# Reading a minibinder's interface with an ABC transporter subunit

The target is an ABC transporter ATP-binding protein from Pseudomonadota: MGISFFNVTFSYPSRSEQAILNVPEWQIHAGEHVLIQGPSGSGKTTFLKLIAGLLRPGTGAIKILGERIDKMSNSECDFFRARNIGYVFQNFNLIPYLNVIDNIRLAAKFANTAEDYNVDNEICNLLTTLNVEKNDWELSTRYLSYGQIQRVAIARAMINRPKIIIADEPTSSLDASNKKVFLDLLMSLVIKHKISLVLVSHDQSLSSYFGRVESFSDINIMKKNSQCL

The starting design is an 81-residue minibinder: SPNDDLFEFAEHMKRKGDYKASMMAVYLLDINEFEDEEEKRKDAKMILRRLTKKEQEILKKFLKSPAVKIIYEVLEEVMKE

Folding the sequences together gives this model.
């Protein structure tokens, strides 16, 4: 059991002509790795935030790991997301005034994960696996190289042993060599830990990393041209 | 940076032990990058409603920059609910 959308819509009031999203049916099975391709402004970020339970659908049902997250209270959904869904942001969004360890520990504290295992040991294990130098672990993240920022963002997404990772344009600012390093690292981790991955991007070169590649226009069924500007 | 106010709030709340409010600020950073103002306002409103009244009052004190003006306006709307 993974992710399931059924008759999901989402809209903004001033765009009375059309919804931002109309998703009649979409699903992935547990452990699937899917690339969703589509143009900028097509609603991919909104779609990911619906999966993460950060936004609520206007209509329809969203099931994550067998649970109707669209029916949860805000606090239930916040706890569910914190424990089950890792999020890799386009700009990674590390808190620059915190050190590497504290950025990752924040996610663990929010999820209350320390009751399940030794979080500090897991942080050290993740940082070692991700080749973040030990000398950098107590360094403020504002001083990190771009490649180290990526690795710390992956560690933050992974620390709670999520069943699902969503990644929003995570390679959009990367050159070809750094893109390969990031994808090799992310894919190796989601394969090893049997994590479902939903990655959105407009970069067509990423398709070779995924067994399932979809166009967002096949997921988001729009009848009107929303991009007539 | 244009997001310094949100980063400072996130750090402040983490140091106070309010990890939920700190992580909500991380999500707001992503939303503040939206180009479409209506999308930014609606998405921000849904996140901001997840903060307690006290957390909202603290956040308001951090939002000073023009770069977070839309987040500030939405926060004021939420606080009046």
């Amino acid at each position: 059991m993974g992710i399931s959308f059924f008759n999901v819509t989402f809209s903004y009031p001033s765009r009375s002509e059309q919804a931002i999203l109309n998703v009649p049916e979409w699903q992935i099975h547990a452990g699937e790795h899917v690339l969703i391709q589509g143009p900028s402004g097509s609603g991919k970020t909104t779609f990911l935030k619906l999966i993460a339970g950060l936004l609520r659908p206007g209509t329809g049902a969203i099931k994550i790991l067998g649970e109707r997250i669209d029916k949860m209270s805000n606090s239930e959904c916040d706890f569910f997301r914190a424990r089950n869904i890792g999020y890799v942001f386009q700009n990674f969004n590390l808190i620059p005034y915190l050190n590497v360890i504290d950025n990752i520990r924040l996610a663990a504290k929010f999820a209350n994960t320390a009751e399940d295992y030794n979080v500090d040991n897991e942080i050290c294990n993740l940082l070692t696996t991700l080749n973040v130098e030990k000398n950098d672990w107590e360094l403020s993240t504002r001083y990190l190289s771009y490649g180290q920022i990526q690795r710390v963002a992956i560690a933050r997404a992974m620390i709670n042993r999520p069943k699902i990772i969503i990644a929003d344009e995570p390679t959009s600012s990367l050159d070809a060599s750094n893109k390969k390093v990031f994808l090799d690292l992310l894919m190796s981790l989601v394969i090893k830990h049997k994590i479902s991955l939903v990655l959105v991007s407009h970069d067509q070169s990423l398709s070779s990393y995924f067994g399932r590649v979809e166009s967002f226009s096949d997921i988001n069924i729009m009848k009107k041209n929303s991009q007539c500007l | 940076s244009p997001n310094d106010d949100l980063f400072e709030f996130a750090e402040h709340m983490k140091r106070k032990g309010d990890y939920k409010a700190s992580m909500m600020a991380v999500y707001l950073l992503d939303i503040n990058e939206f180009e479409d103002e209506e999308e930014k306002r609606k998405d921000a409103k849904m996140i901001l409603r997840r903060l307690t009244k006290k957390e909202q009052e603290i956040l308001k004190k951090f939002l000073k920059s023009p770069a977070v003006k839309i987040i500030y306006e939405v926060l004021e709307e939420v606080m009046k609910e």

Binder helix 1 lies along the target's Ile95–Leu98 loop. Helix 2 runs from target Leu106 and Phe110 past Phe89 to Lys49, while helix 3 meets target Tyr12, Leu54 and Leu55. All structures and outcomes here come from computer prediction, not measurement.

Each round makes one or more swaps in the running best binder, which changes only when a variant beats it.

## Helix 2 and the Tyr97 loop

What does I31M do, where isoleucine rests against target Lys49? Predicted binding is about the same. Methionine only grazes the lysine, suggesting that this contact matters little.

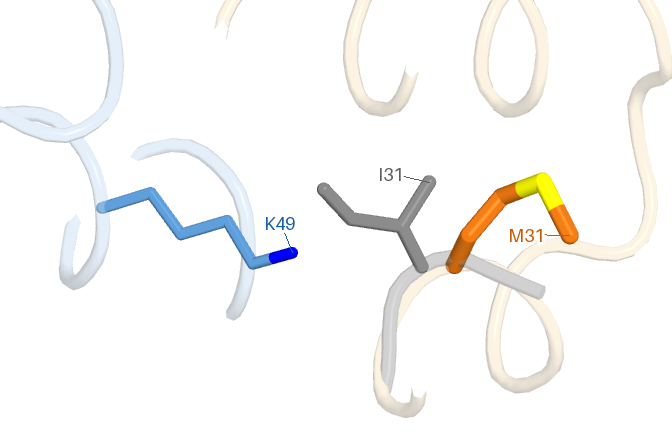
I31M beside target Lys49, with the old side chain gray, the new one orange and the target blue. Only one of the repeated predictions is pictured each time, with dashes for its possible hydrogen bonds; the text counts only contacts that most of the models share.

How about L29E, at a leucine lying against target Asn93? Predicted binding is far weaker. The variant cannot be placed reliably, so its contacts are unknown, but partly burying a charge may be costly.

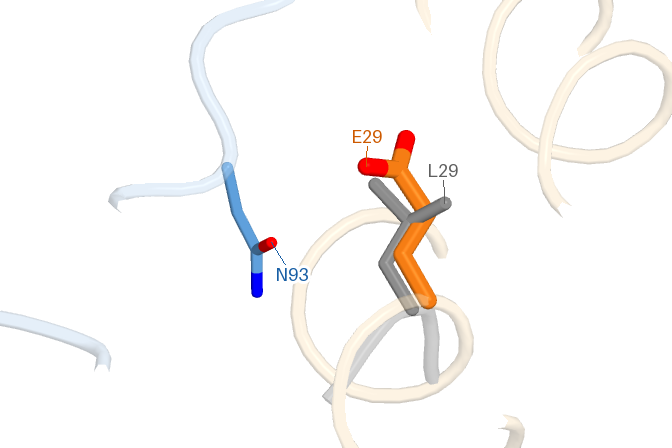
L29E laid onto the earlier design's pose, beside target Asn93.

What follows from E8K, where glutamate just brushes target Tyr97? The variant comes out ahead in the prediction and becomes the running best. Lysine settles against the ring, and binder Asp4 gains a hydrogen bond to the same tyrosine; both may help.

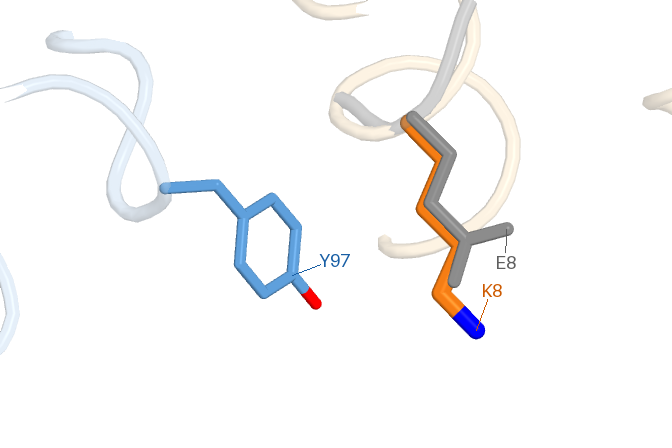
E8K beside target Tyr97.

## Across the helical face

How does M24E+E33G+M46Y fare? Binder Met24 touches target Asp78, Glu33 skims target Asn91, and Met46 contacts target Phe10 and Leu55. The trio underperforms badly in silico. Glu24 pairs with target Arg81 but sits near the negative Asp78, Gly33 has no steady partner, and Tyr46 meets target Leu55 and Arg56. Repulsion, a helix loosened by glycine or the bulkier ring could each contribute.

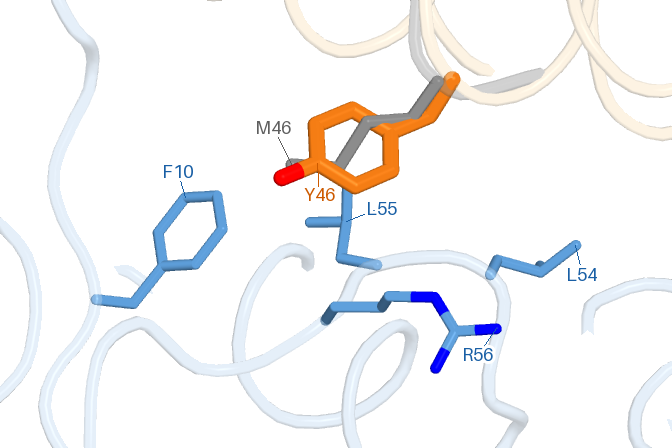
M46Y with target Phe10, Leu54, Leu55 and Arg56.

Does E38D matter, shortening a side chain that lies on target Tyr12 and Ser14? The prediction hardly moves. Aspartate contacts target Arg15 instead, perhaps an even trade.

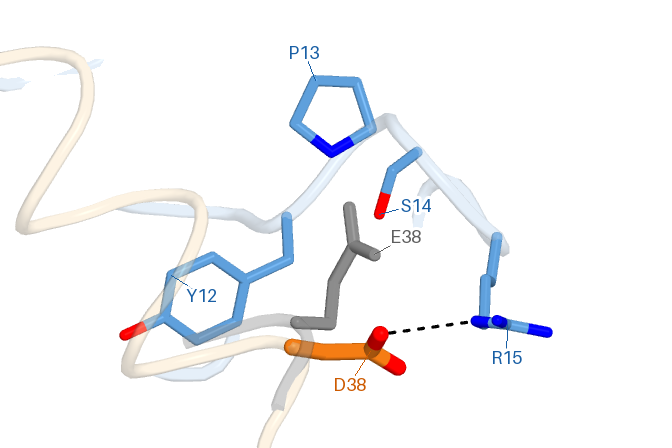
E38D with target Tyr12, Ser14 and Arg15.

What about E11D+M23Y+M46Y? Binder Glu11 touches target Tyr97 and Leu98, Met23 touches target Leu106 and Phe110, and Met46 still rests on target Phe10 and Leu55. This variant is predicted to bind far worse. Asp11 keeps only Tyr97, Tyr23 adds target Ala107 and Arg156, and Tyr46 again exchanges Phe10 for Arg56. Crowding at position 23 is plausible, and M46Y has now appeared in two large losses, but neither swap is isolated.

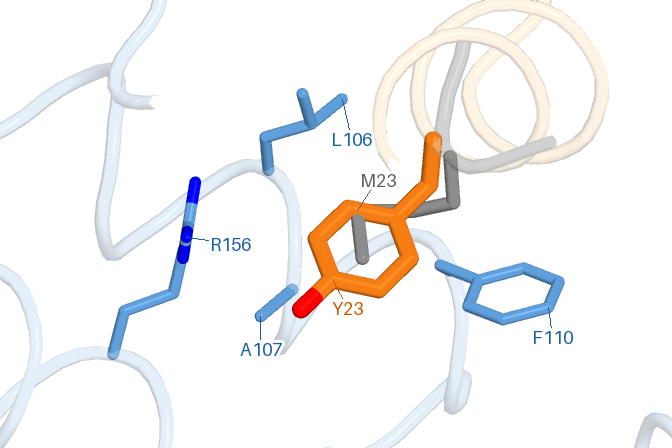
M23Y with target Leu106, Ala107, Phe110 and Arg156.

## The contacts of helices 1 and 3

What happens with D4L, at the aspartate hydrogen-bonded to target Tyr97? It comes out behind in the prediction. Leucine touches the ring but cannot make the bond, and binder Lys8 loses its contact there too. The polar link probably helps seat this end of helix 1.

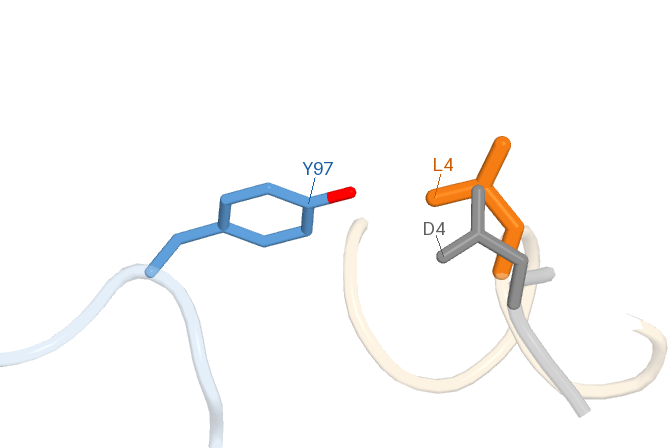
D4L beside target Tyr97.

Where does A10V+L29F+E38Q land? Binder Ala10 meets target Ile95, Leu29 meets target Asn93, and Glu38 meets target Tyr12 and Ser14. The round ends level in silico. Val10 keeps Ile95, Phe29 reaches both Asn93 and Ile95, and Gln38 keeps Ser14. Helix 1 loses some contact with target Tyr97, so gains and losses may cancel.

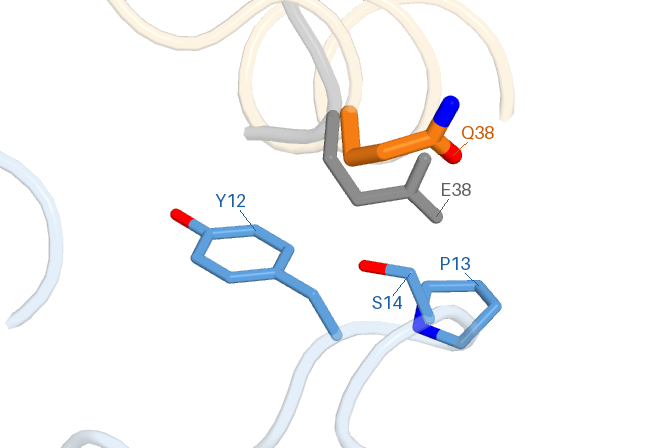
E38Q with target Tyr12, Pro13 and Ser14.

And F7I+E38M+K42L? Binder Phe7 spans target Ile95, Pro96 and Tyr97, and Glu38 lies on target Tyr12 and Ser14. Binder Lys42 touches target Phe10 and Tyr12 while bonding to the backbone of Ser11. Predicted binding is much weaker. Met38 keeps the same partners, but Ile7 holds only Pro96, and Leu42 touches target Tyr12 and Pro13 without the backbone bond. Either loss could matter.

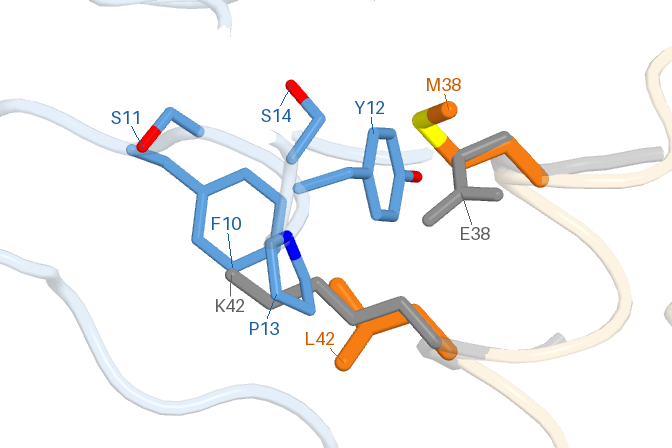
K42L and E38M with target residues Phe10 through Ser14.

What does R50F bring? The arginine forms a salt bridge with target Asp78, hydrogen-bonds to target Asn74 and the Gly53 backbone, and touches Leu54, though target Arg56 and Arg81 are close. The swap falls far behind in the prediction. No dependable pose emerges, but phenylalanine can supply none of those polar bonds, a likely reason.

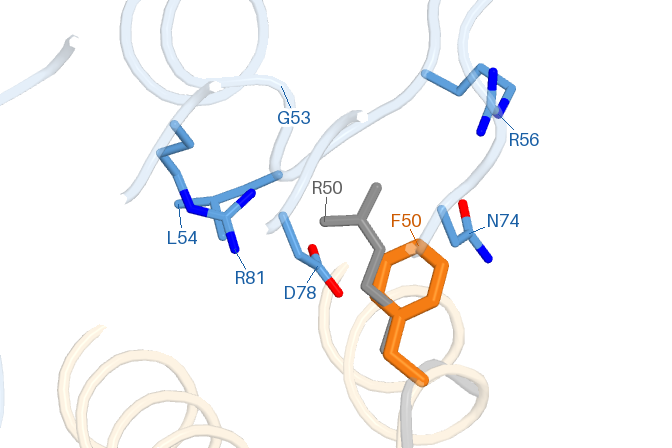
R50F laid onto the earlier design's pose, with target Gly53, Asn74 and Asp78.

How does F7T compare, replacing the ring that covers target Ile95 through Tyr97? It is predicted to bind worse. Threonine reaches only Pro96, as isoleucine did, suggesting that this loop needs a broad nonpolar partner.

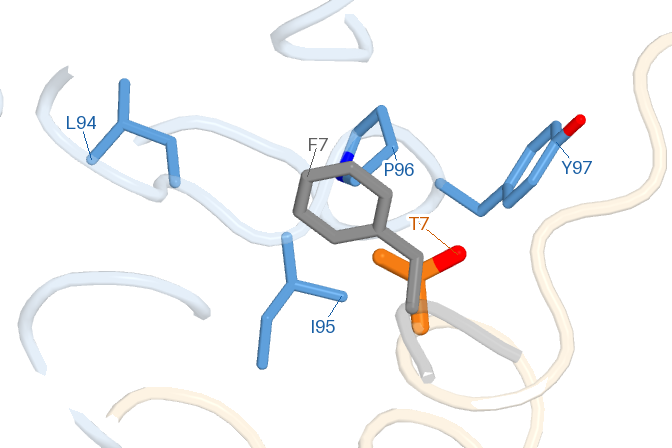
F7T with target residues Leu94 through Tyr97.

## Around target Leu98 and Leu55

What comes of K14Y, where lysine lies against target Leu98 and Leu106 and forms a salt bridge with Asp102? It outperforms the running best in silico and is carried forward. Tyrosine keeps those neighbors and hydrogen-bonds to target Asp102 and Arg105, while binder Arg15 gains a bond to the backbone of target Tyr97. The benefit might come from these bonds or from removing a positive charge near Arg105.

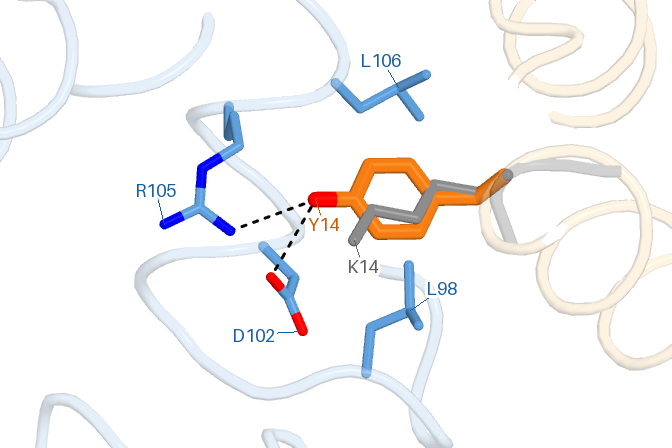
K14Y with target Leu98, Asp102, Arg105 and Leu106.

How about E11A+K42Y+D43Y? Binder Glu11 touches target Tyr97 and Leu98, Lys42 lies along target Phe10 through Tyr12, and Asp43 touches target Leu55. Predicted binding is stronger, and all three swaps join the running best. Ala11 keeps Leu98. Tyr42 gives up lysine's backbone bond but spreads over target Phe10, Tyr12, Pro13 and Leu55, and Tyr43 meets target Lys49 and Leu55. Rings plausibly suit this largely nonpolar patch, although no single swap can take the credit.

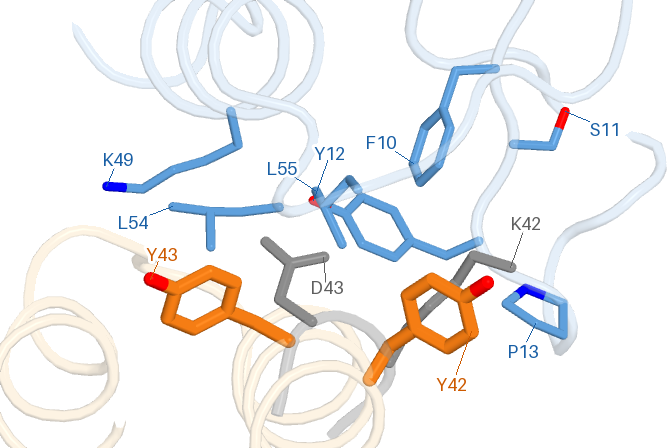
K42Y and D43Y with target Phe10, Tyr12, Pro13, Lys49 and Leu55.

Does M46F make a difference, with methionine now touching only target Leu55? The two designs are about even in the prediction. Phenylalanine adds target Leu54 and Arg56, but binder Ile47 loses Leu54 and binder Arg50 loses its backbone bond, possibly offsetting the gain.

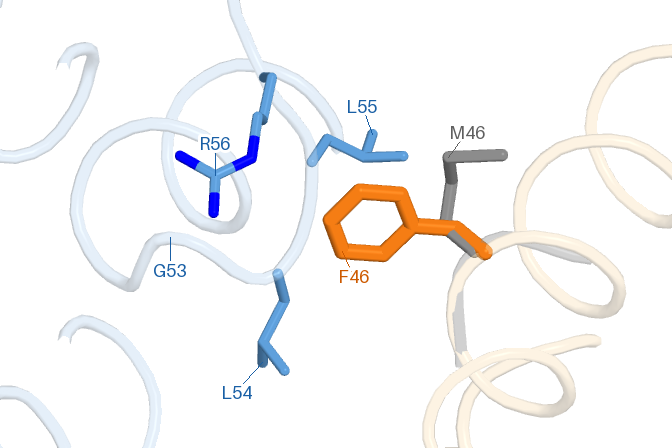
M46F with target residues Gly53 through Arg56.

## The binder's loop and polar contacts

What is the effect of E35D, at a loop residue that scarcely reaches target Ser40 and Gly41? Predicted binding is essentially unchanged. Aspartate only brushes Gly41, as might be expected at the edge of an interface.

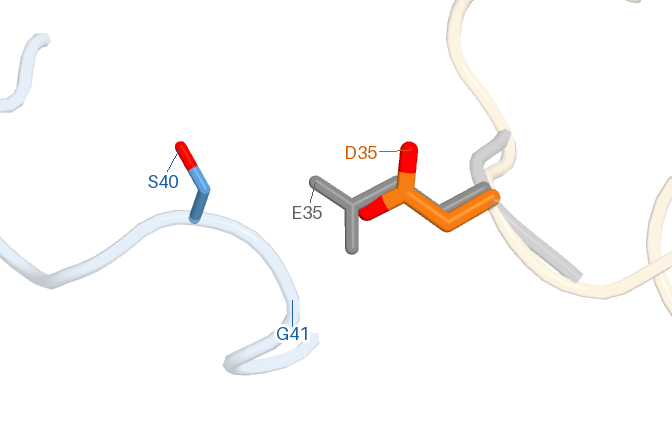
E35D near target Ser40 and Gly41.

What about Y14N, replacing the ring that touches target Leu98 and Leu106 and bonds to Asp102 and Arg105? It performs about equally in silico, although asparagine keeps only Leu98. Tyrosine's hydrogen bonds therefore look dispensable here, and the earlier gain may owe more to losing lysine. The contacts alone do not settle it.

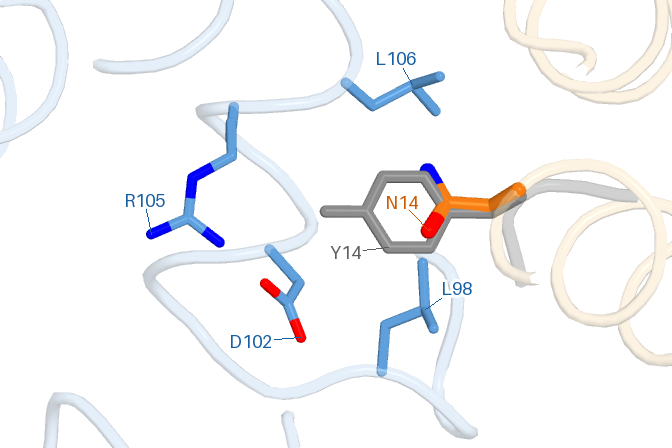
Y14N with target Leu98, Asp102, Arg105 and Leu106.

How does D30P fare, where aspartate pairs with target Lys49, bonds to Asn93 and touches Phe89? It is predicted to bind about as well. Proline keeps only Phe89, and binder Val26 loses its backbone bond to Asn93. Since proline also tends to disturb helices, the structure offers no clear explanation for this tolerance.

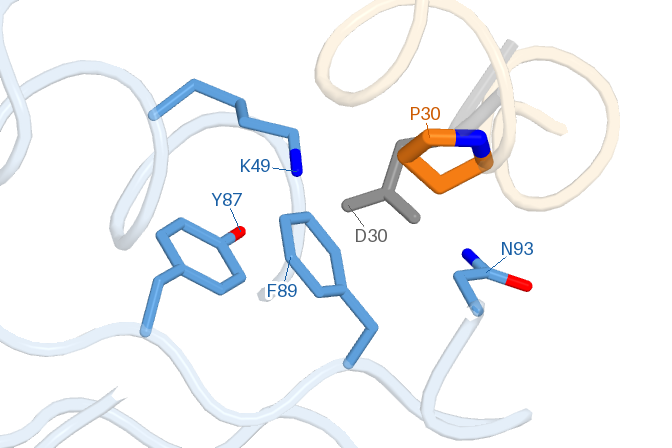
D30P with target Lys49, Tyr87, Phe89 and Asn93.

## The whole interface

The best design of the series carries E8K+E11A+K14Y+K42Y+D43Y and is predicted to bind far better than the start, with a confidently modelled interface.

Its sequence is: SPNDDLFKFAAHMYRKGDYKASMMAVYLLDINEFEDEEEKRYYAKMILRRLTKKEQEILKKFLKSPAVKIIYEVLEEVMKE

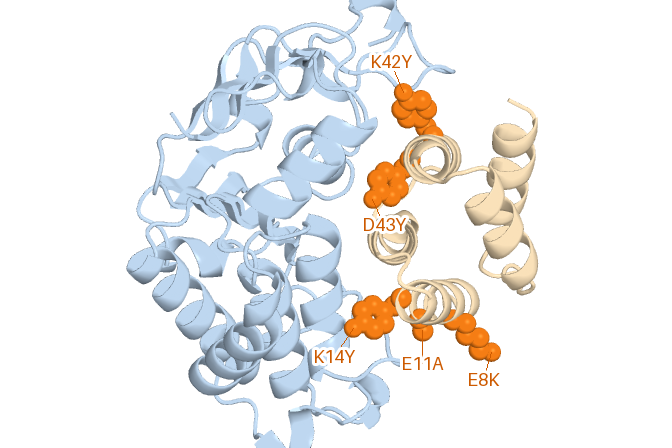
The final complex, with the target pale blue, the binder pale orange and side chains that differ from the start as orange spheres.

Along the target's Ile95–Leu98 loop, the predictions favor a broad ring at binder position 7, a hydrogen-bonding aspartate at 4 and lysine at 8. Position 14 appears to prefer a neutral polar side chain, with tyrosine and asparagine both serving.

On helix 3, they favor arginine at 50, facing target Asp78, and tyrosines at 42 and 43 around target Leu55, a pair tested only together with Ala11. On helix 2, they favor keeping position 29 nonpolar and, less certainly, retaining Met23 and Met24. Binder positions 30, 31, 35 and 38 each tolerate the single swap tried, as does 46 with phenylalanine.

The predictions argue against an acid at 29, a smaller side chain at 7, and nonpolar replacements at 4 or 50. Tyrosine at 23 or 46, glutamate at 24 and glycine at 33 also deserve caution, though that evidence comes only from combined swaps.